# Mutating a minibinder against L-rhamnose mutarotase

The target is L-rhamnose mutarotase.

Target sequence: MARIAFHLEITDGQREAYRDEHESVPEALEAAYLDSGAGLETYSVFESDGHVFGFMEVDDPERIREVMAESDAQAEWDEVMDPILEPVDGDNQWMDEVYRMV

Starting binder sequence: NNNVDTNSPEFKALKLKIRIKMMKKIYKEIKRLESAGIEPDADEVIDKVIEELKKEFGDEDPEVREVLRILRRKAKRFFNMLMFLSRHQ

Predicted starting complex, target first:
């Protein structure tokens, strides 16, 4: 079971748009992840002051890579997110697990 | 870029079409390099994929050029996401 965490920044002025879009996440996008065979146990995103933190637990991260790269629903979602999220480069977008209590 | 209406439905449809191809090509190239025991380099993979897209869609079209300019700025983030996930298999 892999635990994967990431950080994203919301473009200035787009915080409400980010939250609004997550009130109606497309069923096709959710199905792409849930039916991937990845063994996705949880996937949550958290937001505060324009900072987004995502967390997932998954058995097979390669199936998640496939969804992100090959799903049309993911590509459509990426188009929606383009004006909302900063185009962040660099290694601080993804985080290593440094502690696990349970 | 000059006189390209990036808010038109036509531009948005083209951008989605090219994004779908770009994401698949980046992933395919990463997997090819990984299978060969070669550490993928972001700039090399992205440059290769962008050149393939230019040939496929025709970079004489100013809309295609603008789409590729926009998507190239996003490509490194996507590349890094795929590489990060491979480290947590």
């Amino acid at each position: 079971m892999a635990r994967i965490a990431f950080h994203l920044e919301i473009t200035d002025g787009q915080r409400e748009a980010y939250r609004d879009e997550h009130e109606s996440v497309p069923e096709a996008l959710e199905a792409a992840y849930l039916d991937s065979g990845a063994g996705l146990e949880t996937y949550s995103v958290f937001e505060s002051d324009g900072h987004v933190f995502g967390f997932m637990e998954v058995d097979d991260p390669e199936r998640i890579r496939e969804v992100m790269a090959e799903s049309d629903a993911q590509a459509e979602w990426d188009e929606v997110m383009d004006p909302i999220l900063e185009p962040v480069d660099g290694d601080n977008q993804w985080m290593d697990e440094v502690y696990r209590m349970v | 870029n000059n006189n390209v209406d990036t808010n038109s439905p036509e531009f948005k449809a083209l951008k989605l079409k090219i994004r779908i191809k770009m994401m698949k090509k980046i992933y395919k190239e990463i997997k090819r390099l990984e299978s060969a025991g070669i550490e993928p380099d972001a700039d090399e993979v992205i440059d290769k994929v962008i050149e393939e897209l230019k040939k496929e869609f025709g970079d004489e079209d100013p809309e295609v050029r603008e789409v590729l300019r926009i998507l190239r700025r996003k490509a490194k983030r996507f590349f890094n996401m795929l590489m990060f996930l491979s480290r947590h298999q």

All structures and binding changes described here are computational predictions, not experimental observations.

## Y to A at position 27, L to I at position 82

Binder Y27 hydrogen-bonds to target E62 and lies along target R65, E66, A69 and E70, while binder L82 meets target R65. What happens when the ring goes and the leucine changes shape?

This candidate is predicted to weaken binding sharply, so the starting sequence remains the working design. A27 only grazes target R65, and I82 sits against target A69. Losing the ring's broad coverage of the helix is a likely cause, though the two mutations cannot be separated.

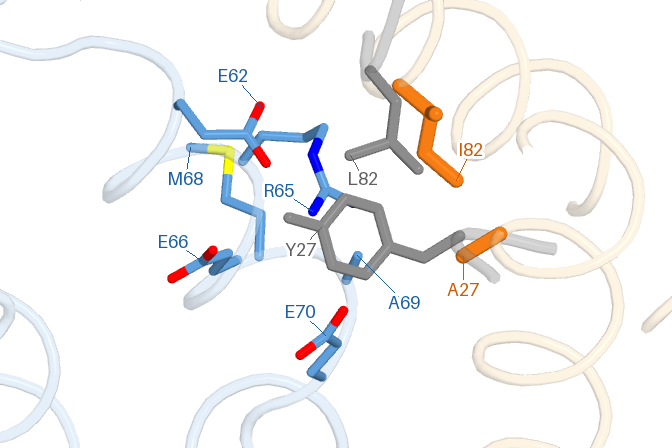
Y to A at position 27 and L to I at position 82, with old side chains gray, new ones orange and target residues, including E62, R65 and A69, blue. The close-ups each come from a single predicted structure, whose polar contacts are dashed; some don't hold up in repeat predictions, and the text doesn't count them.

## I to S at position 20, L to D at position 82

Binder I20 rests on target A75, and binder L82 on target R65. Can polar side chains take their places?

Binding is predicted to stay about the same, and neither mutation is kept. The binder shifts, S20 has no lasting contact, and D82 forms a salt bridge with target R65. That charge pair may offset the lost nonpolar packing.

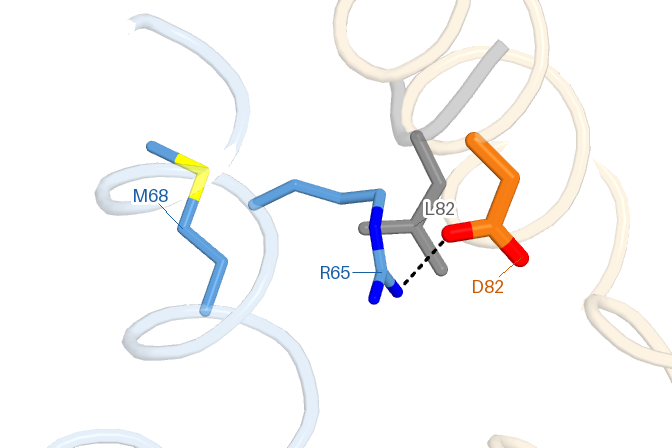
L to D at position 82, beside target R65 and M68.

## L to T at position 82, L to V at position 85

Both binder leucines touch target R65, and the one at position 85 also reaches target I4 and M68. How do shorter, branched residues fare?

They are predicted to impair binding severely and are dropped. In a shifted pose, T82 still touches target R65, while V85 meets target P61, E62 and R65. Valine may be too short to reach the hydrophobic patch around target I4.

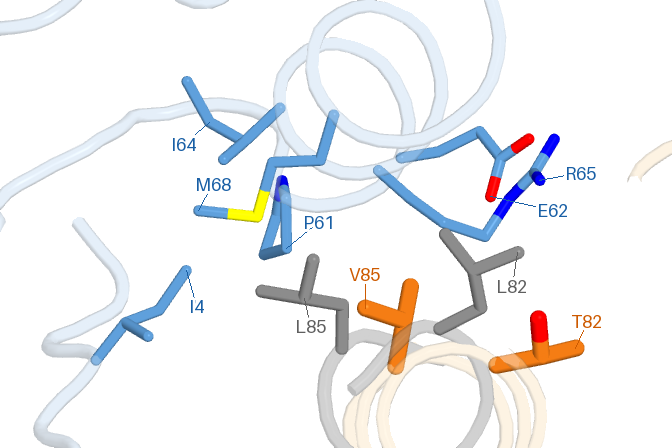
L to T at position 82 and L to V at position 85, near target I4, P61, R65 and M68.

## E to Q at position 34, L to E at position 71

Binder E34 makes a salt bridge with target R65, and binder L71 just brushes target E79. What comes of removing one negative charge and adding another?

The pair is predicted to weaken binding greatly, leaving the working design unchanged. Q34 hardly reaches target R65, and E71 sits close to the target's acidic E79 and D82. The candidate probably trades an attraction for a repulsion.

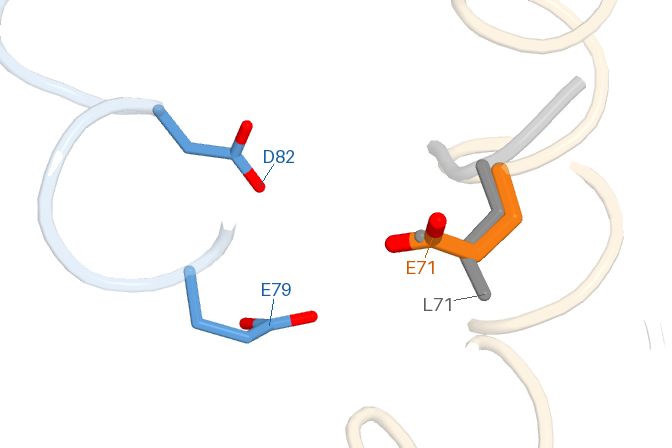
L to E at position 71, beside target E79 and D82.

## L to I at position 16, F to L at position 84, Q to R at position 89

Binder L16 touches target A75, E76 and E79. Binder F84 lies against target I4, W94 and M95, and the binder's terminal Q89 skims target P61. What does replacing all three do?

This candidate is predicted to strengthen binding and becomes the working design. I16 stays against target E76 and E79, L84 contacts target I4, F6 and W94, and R89 has no stable partner. Leucine may fit the target's strand surface more easily than a rigid ring, but no single mutation can take the credit.

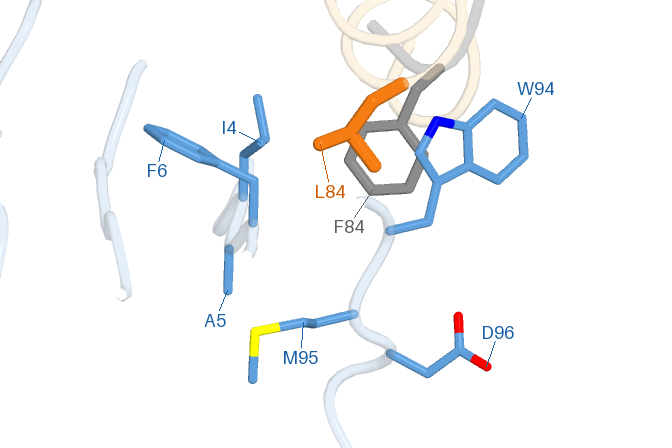
F to L at position 84, among target I4, F6, W94 and M95.

## R to Q at position 77, F to Y at position 78

Binder R77 pairs with target D82 and stretches across target L8, L85 and V88. Binder F78 covers target M68 and A69. Do the arginine's charge and the ring's nonpolar tip matter?

These mutations are predicted to impair binding and are not kept. Q77 retains target V88 and a backbone hydrogen bond to target Q93 but loses the salt bridge. Y78 now touches target D78 and hydrogen-bonds to target D82, which apparently does not repay the lost charge pair and packing.

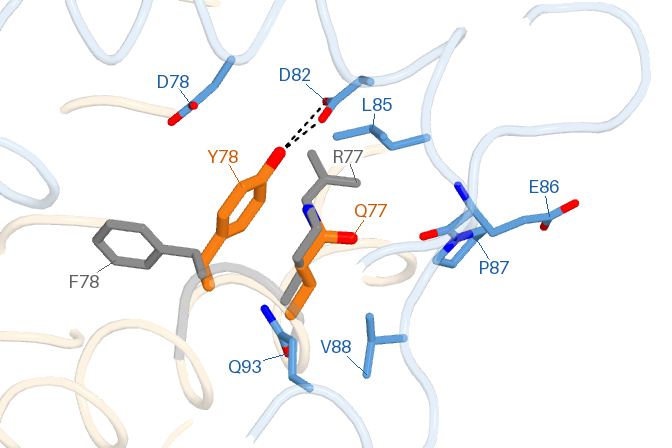
R to Q at position 77 and F to Y at position 78, with target D78, D82, V88 and Q93.

## I to D at position 16, I to Y at position 20, H to V at position 88

Binder I16 lies against target E76 and E79, binder I20 against target A75, and binder H88 against target I4. How does the interface respond to an acid, a ring and a smaller side chain?

The combination is predicted to weaken binding drastically and is discarded. No reliable bound arrangement emerges, so the new contacts are unknown. Placing aspartate beside the target's glutamates is one plausible cause.

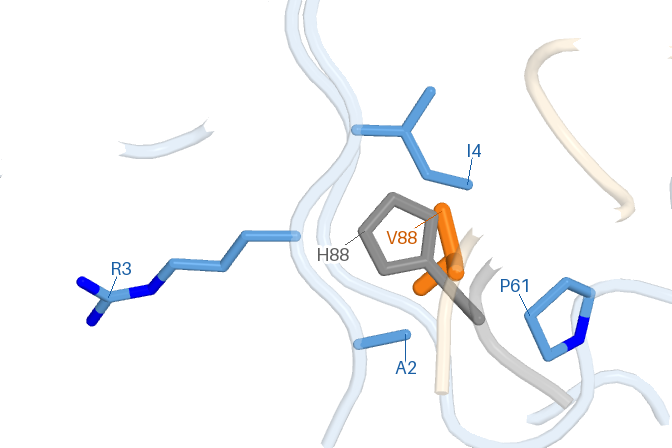
H to V at position 88, near target A2, I4 and P61.

## N to Q at position 80, L to M at position 84, R to Y at position 87

Binder N80 hydrogen-bonds to target Q93, while binder L84 and R87 both touch target W94. What follows from reshaping this cluster?

The candidate is predicted to impair binding, so the working design stands. M84 and Y87 keep their predecessors' partners, but Q80 loses the hydrogen bond and only skirts the target's loop. Glutamine's extra carbon may carry its amide out of position.

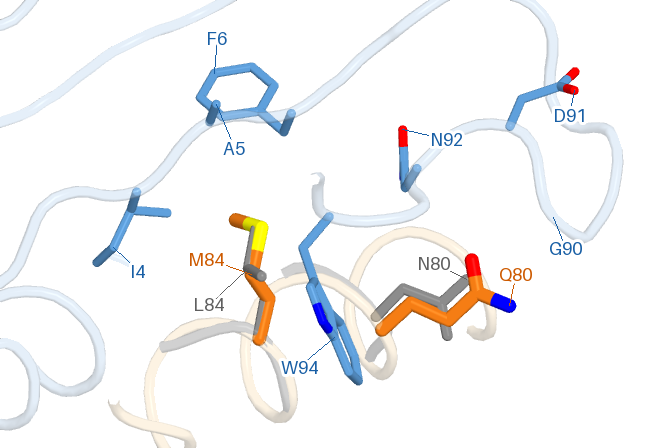
N to Q at position 80 and L to M at position 84, with target I4, F6, G90 and W94.

## K to E at position 15, R to L at position 19, R to K at position 87

Binder K15 and R19 form salt bridges with target E79, and R19 also pairs with target D82. Binder R87 leans on target W94. What if one charge is reversed, one removed and one preserved?

Together the mutations are predicted to weaken binding severely, and none is retained. The binder cannot be placed with confidence. Its first helix probably needs positive charge to complement this acidic stretch of the target.

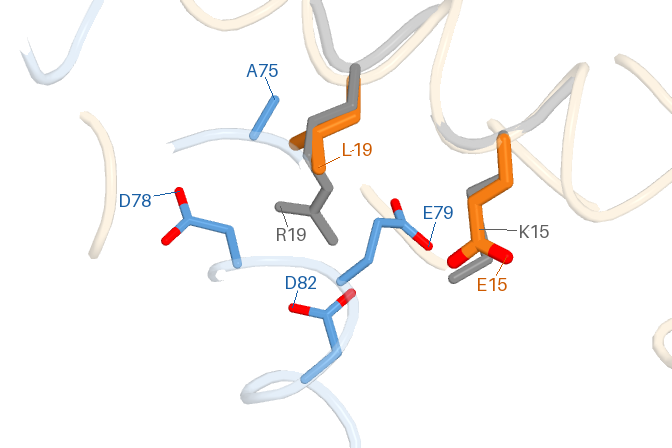
K to E at position 15 and R to L at position 19, overlaid on the earlier pose beside target D78, E79 and D82.

## R to G at position 19, R to M at position 77

Both binder arginines pair with target D82 and lay their long chains across nearby surface. Can neutral residues stand in?

This candidate is predicted to impair binding greatly and is set aside, with no dependable pose to inspect. Neither replacement can form a salt bridge, and glycine may also destabilize the binder's first helix.

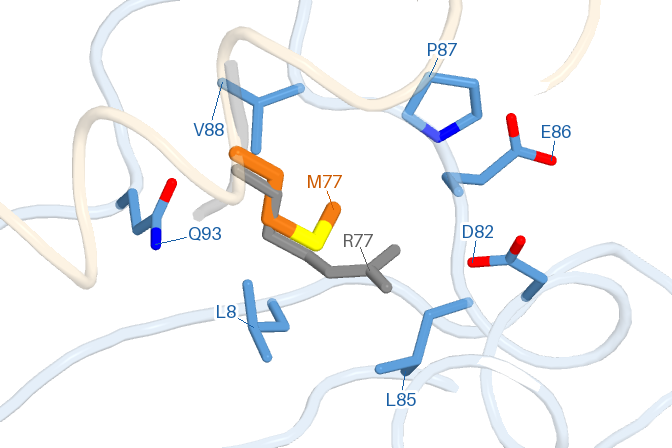
R to M at position 77, overlaid on the earlier pose near target L8, D82, L85 and V88.

## K to R at position 74, L to I at position 84

Binder K74 hydrogen-bonds to the backbone of target D82 and L85, and binder L84 touches target I4, F6 and W94. Do two conservative mutations make a difference?

They are predicted to improve binding, and both enter the working design. R74 keeps those hydrogen bonds and also reaches target P87. I84 sits against target Q93 and W94, and binder N80 gains packing against target Q93. Arginine's broad tip and a closer fit along the target's loop could both contribute.

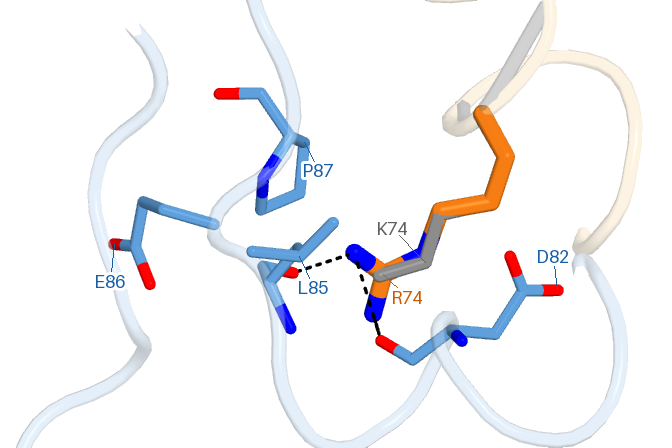
K to R at position 74, with target D82, L85 and P87.

## E to D at position 34, R to K at position 77

Binder E34 pairs with target R65, and binder R77 with target D82. Is it enough to keep each charge on a shorter side chain?

The swap is predicted to weaken binding and is not adopted. D34 scarcely contacts target R65, while K77 keeps target L8 and Q93 but loses its salt bridge. The bridge between binder K31 and target E62 also disappears. Reach seems to matter alongside charge.

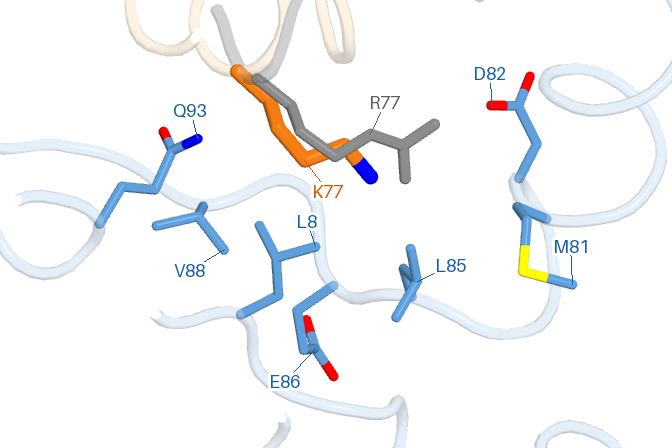
R to K at position 77, near target L8, D82 and Q93.

## E to I at position 34, I to E at position 84

Binder E34 faces the target's positive R65, whereas binder I84 rests on target Q93 and W94. What happens when they trade identities?

The exchange is predicted to impair binding heavily, and the working design stays. The pose is too uncertain to read, but isoleucine cannot make the salt bridge, and burying glutamate against tryptophan is probably costly.

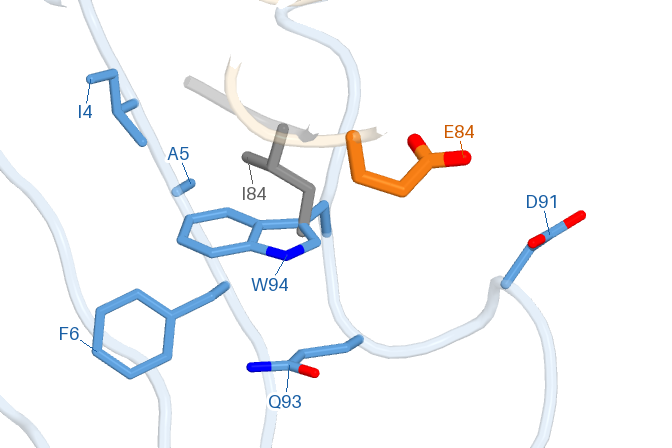
I to E at position 84, with target I4, F6, Q93 and W94.

## I to Y at position 30, R to F at position 73, H to Y at position 88

Binder I30 and R73 make only glancing contact with target R65 and P87, respectively. Binder H88 touches target A2, I4 and P61. What do large aromatic rings do at these margins?

They are predicted to weaken binding markedly and are left out. Y30 finds no steady partner, F73 grazes target V88 and D89, and Y88 gains a hydrogen bond to the backbone of target R3 but leaves target I4. The pose moves and binder E34 loses its salt bridge, suggesting that the rings disturb the existing fit.

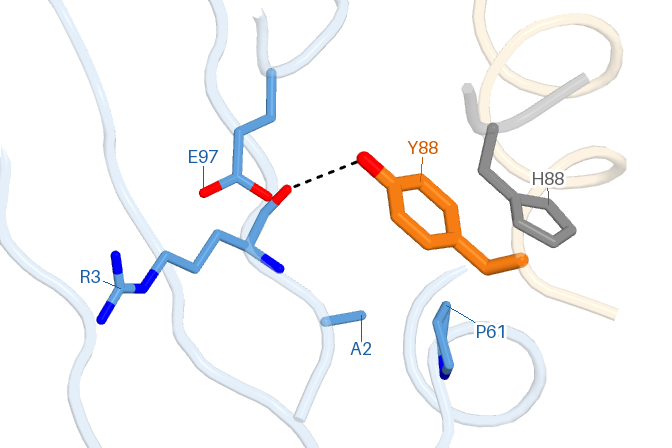
H to Y at position 88, with the old binder overlaid on the new pose near target A2, R3 and P61.

## R to W at position 74, R to E at position 77

Binder R74 hydrogen-bonds to the backbone of target D82 and L85, and binder R77 pairs with that same aspartate. How do an aromatic and an acid compare?

This candidate is predicted to impair binding sharply and is dropped. It yields no trustworthy pose. Glutamate probably repels target D82, and tryptophan is unlikely to reproduce arginine's hydrogen bonding.

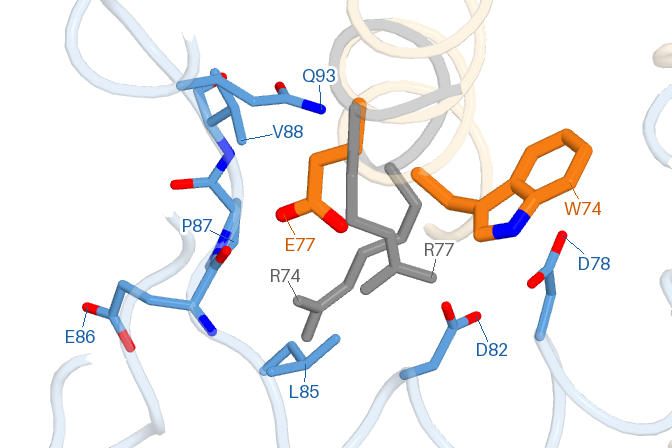
R to W at position 74 and R to E at position 77, overlaid on the earlier pose beside target D82, L85 and P87.

## M to Q at position 83, I to Y at position 84

Binder M83 and I84 both press against target W94. Does this surface accept an amide and a larger ring?

The mutations are predicted to weaken binding greatly, so neither carries forward. Q83 loses steady contact, although Y84 reaches target I4, W94 and M95 and hydrogen-bonds to the last one's backbone. The binder shifts, breaking the salt bridge from its R19 to target E79. Local gains may come at the expense of the wider interface.

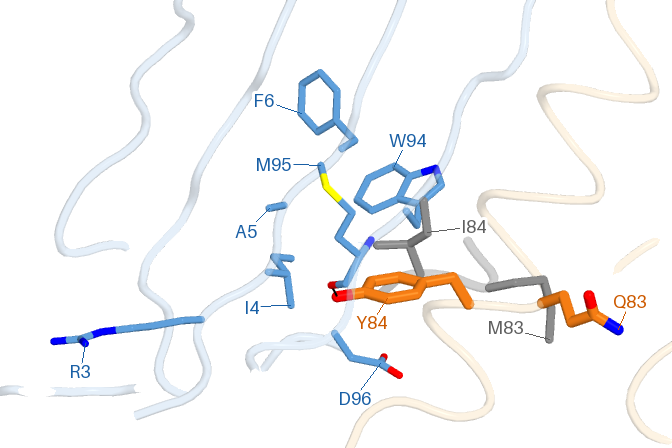
M to Q at position 83 and I to Y at position 84, near target I4, W94 and M95.

## M to Y at position 81, L to Q at position 82, R to H at position 89

Binder M81 nestles against target F6 and M68, binder L82 meets target R65, and binder R89 brushes target R3. What is the effect of new hydrogen-bonding groups here?

The candidate is predicted to impair binding severely and is not kept. Y81 hydrogen-bonds to the backbone of target M68 and Q82 to target R65, while H89 has no lasting contact. The pose shifts, and binder I16 and R19 lose their packing against target E79. Tyrosine may be too bulky for the space methionine fills.

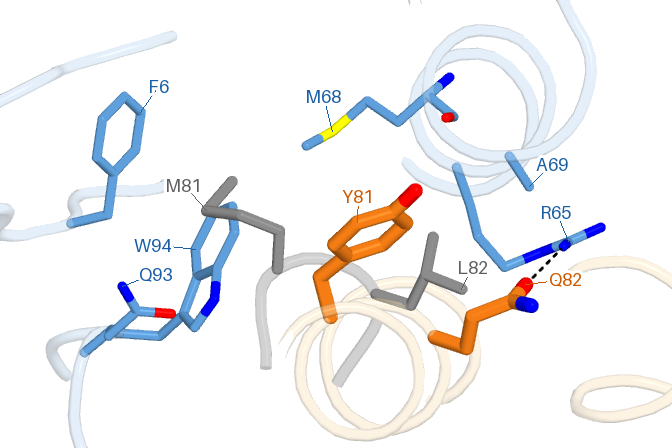
M to Y at position 81 and L to Q at position 82, with target F6, R65, M68 and W94.

## The resulting design

The best design carries L to I at position 16, K to R at position 74, F to I at position 84 (by way of leucine) and Q to R at position 89. Together, these are predicted to strengthen binding greatly over the start, and the interface is modelled with confidence.

Final binder sequence: NNNVDTNSPEFKALKIKIRIKMMKKIYKEIKRLESAGIEPDADEVIDKVIEELKKEFGDEDPEVREVLRILRRRAKRFFNMLMILSRHR

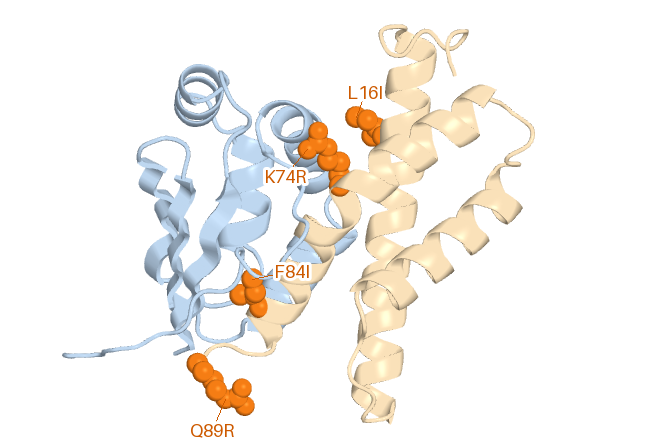
The final complex, with the target pale blue, the binder pale orange and side chains that differ from the start as orange spheres.

## What this target wants from a binder

Every candidate combines mutations, so preferences at single positions are inferences. On the binder's first helix, the predictions favor positive K15 and R19 facing the acidic patch at target E79 and D82. They also favor a broad ring at position 27 lying along the target's helix, and a glutamate at position 34 long enough to reach target R65.

On the binder's third helix, they favor arginines at positions 74 and 77 to engage target D82 and the following loop, with asparagine at position 80 for target Q93. Binder F78, M81 and L85 supply hydrophobic packing around target I4, F6 and M68. Binder M83 and a branched aliphatic residue at position 84 cover target W94. Binder positions 20 and 82 appear more flexible, tolerating serine and aspartate together.

The predictions argue against acids near target E76, E79 and D82, against shortening side chains that reach a salt bridge or hydrophobic patch, and against bulky rings that gain a local hydrogen bond while the rest of the binder moves out of place.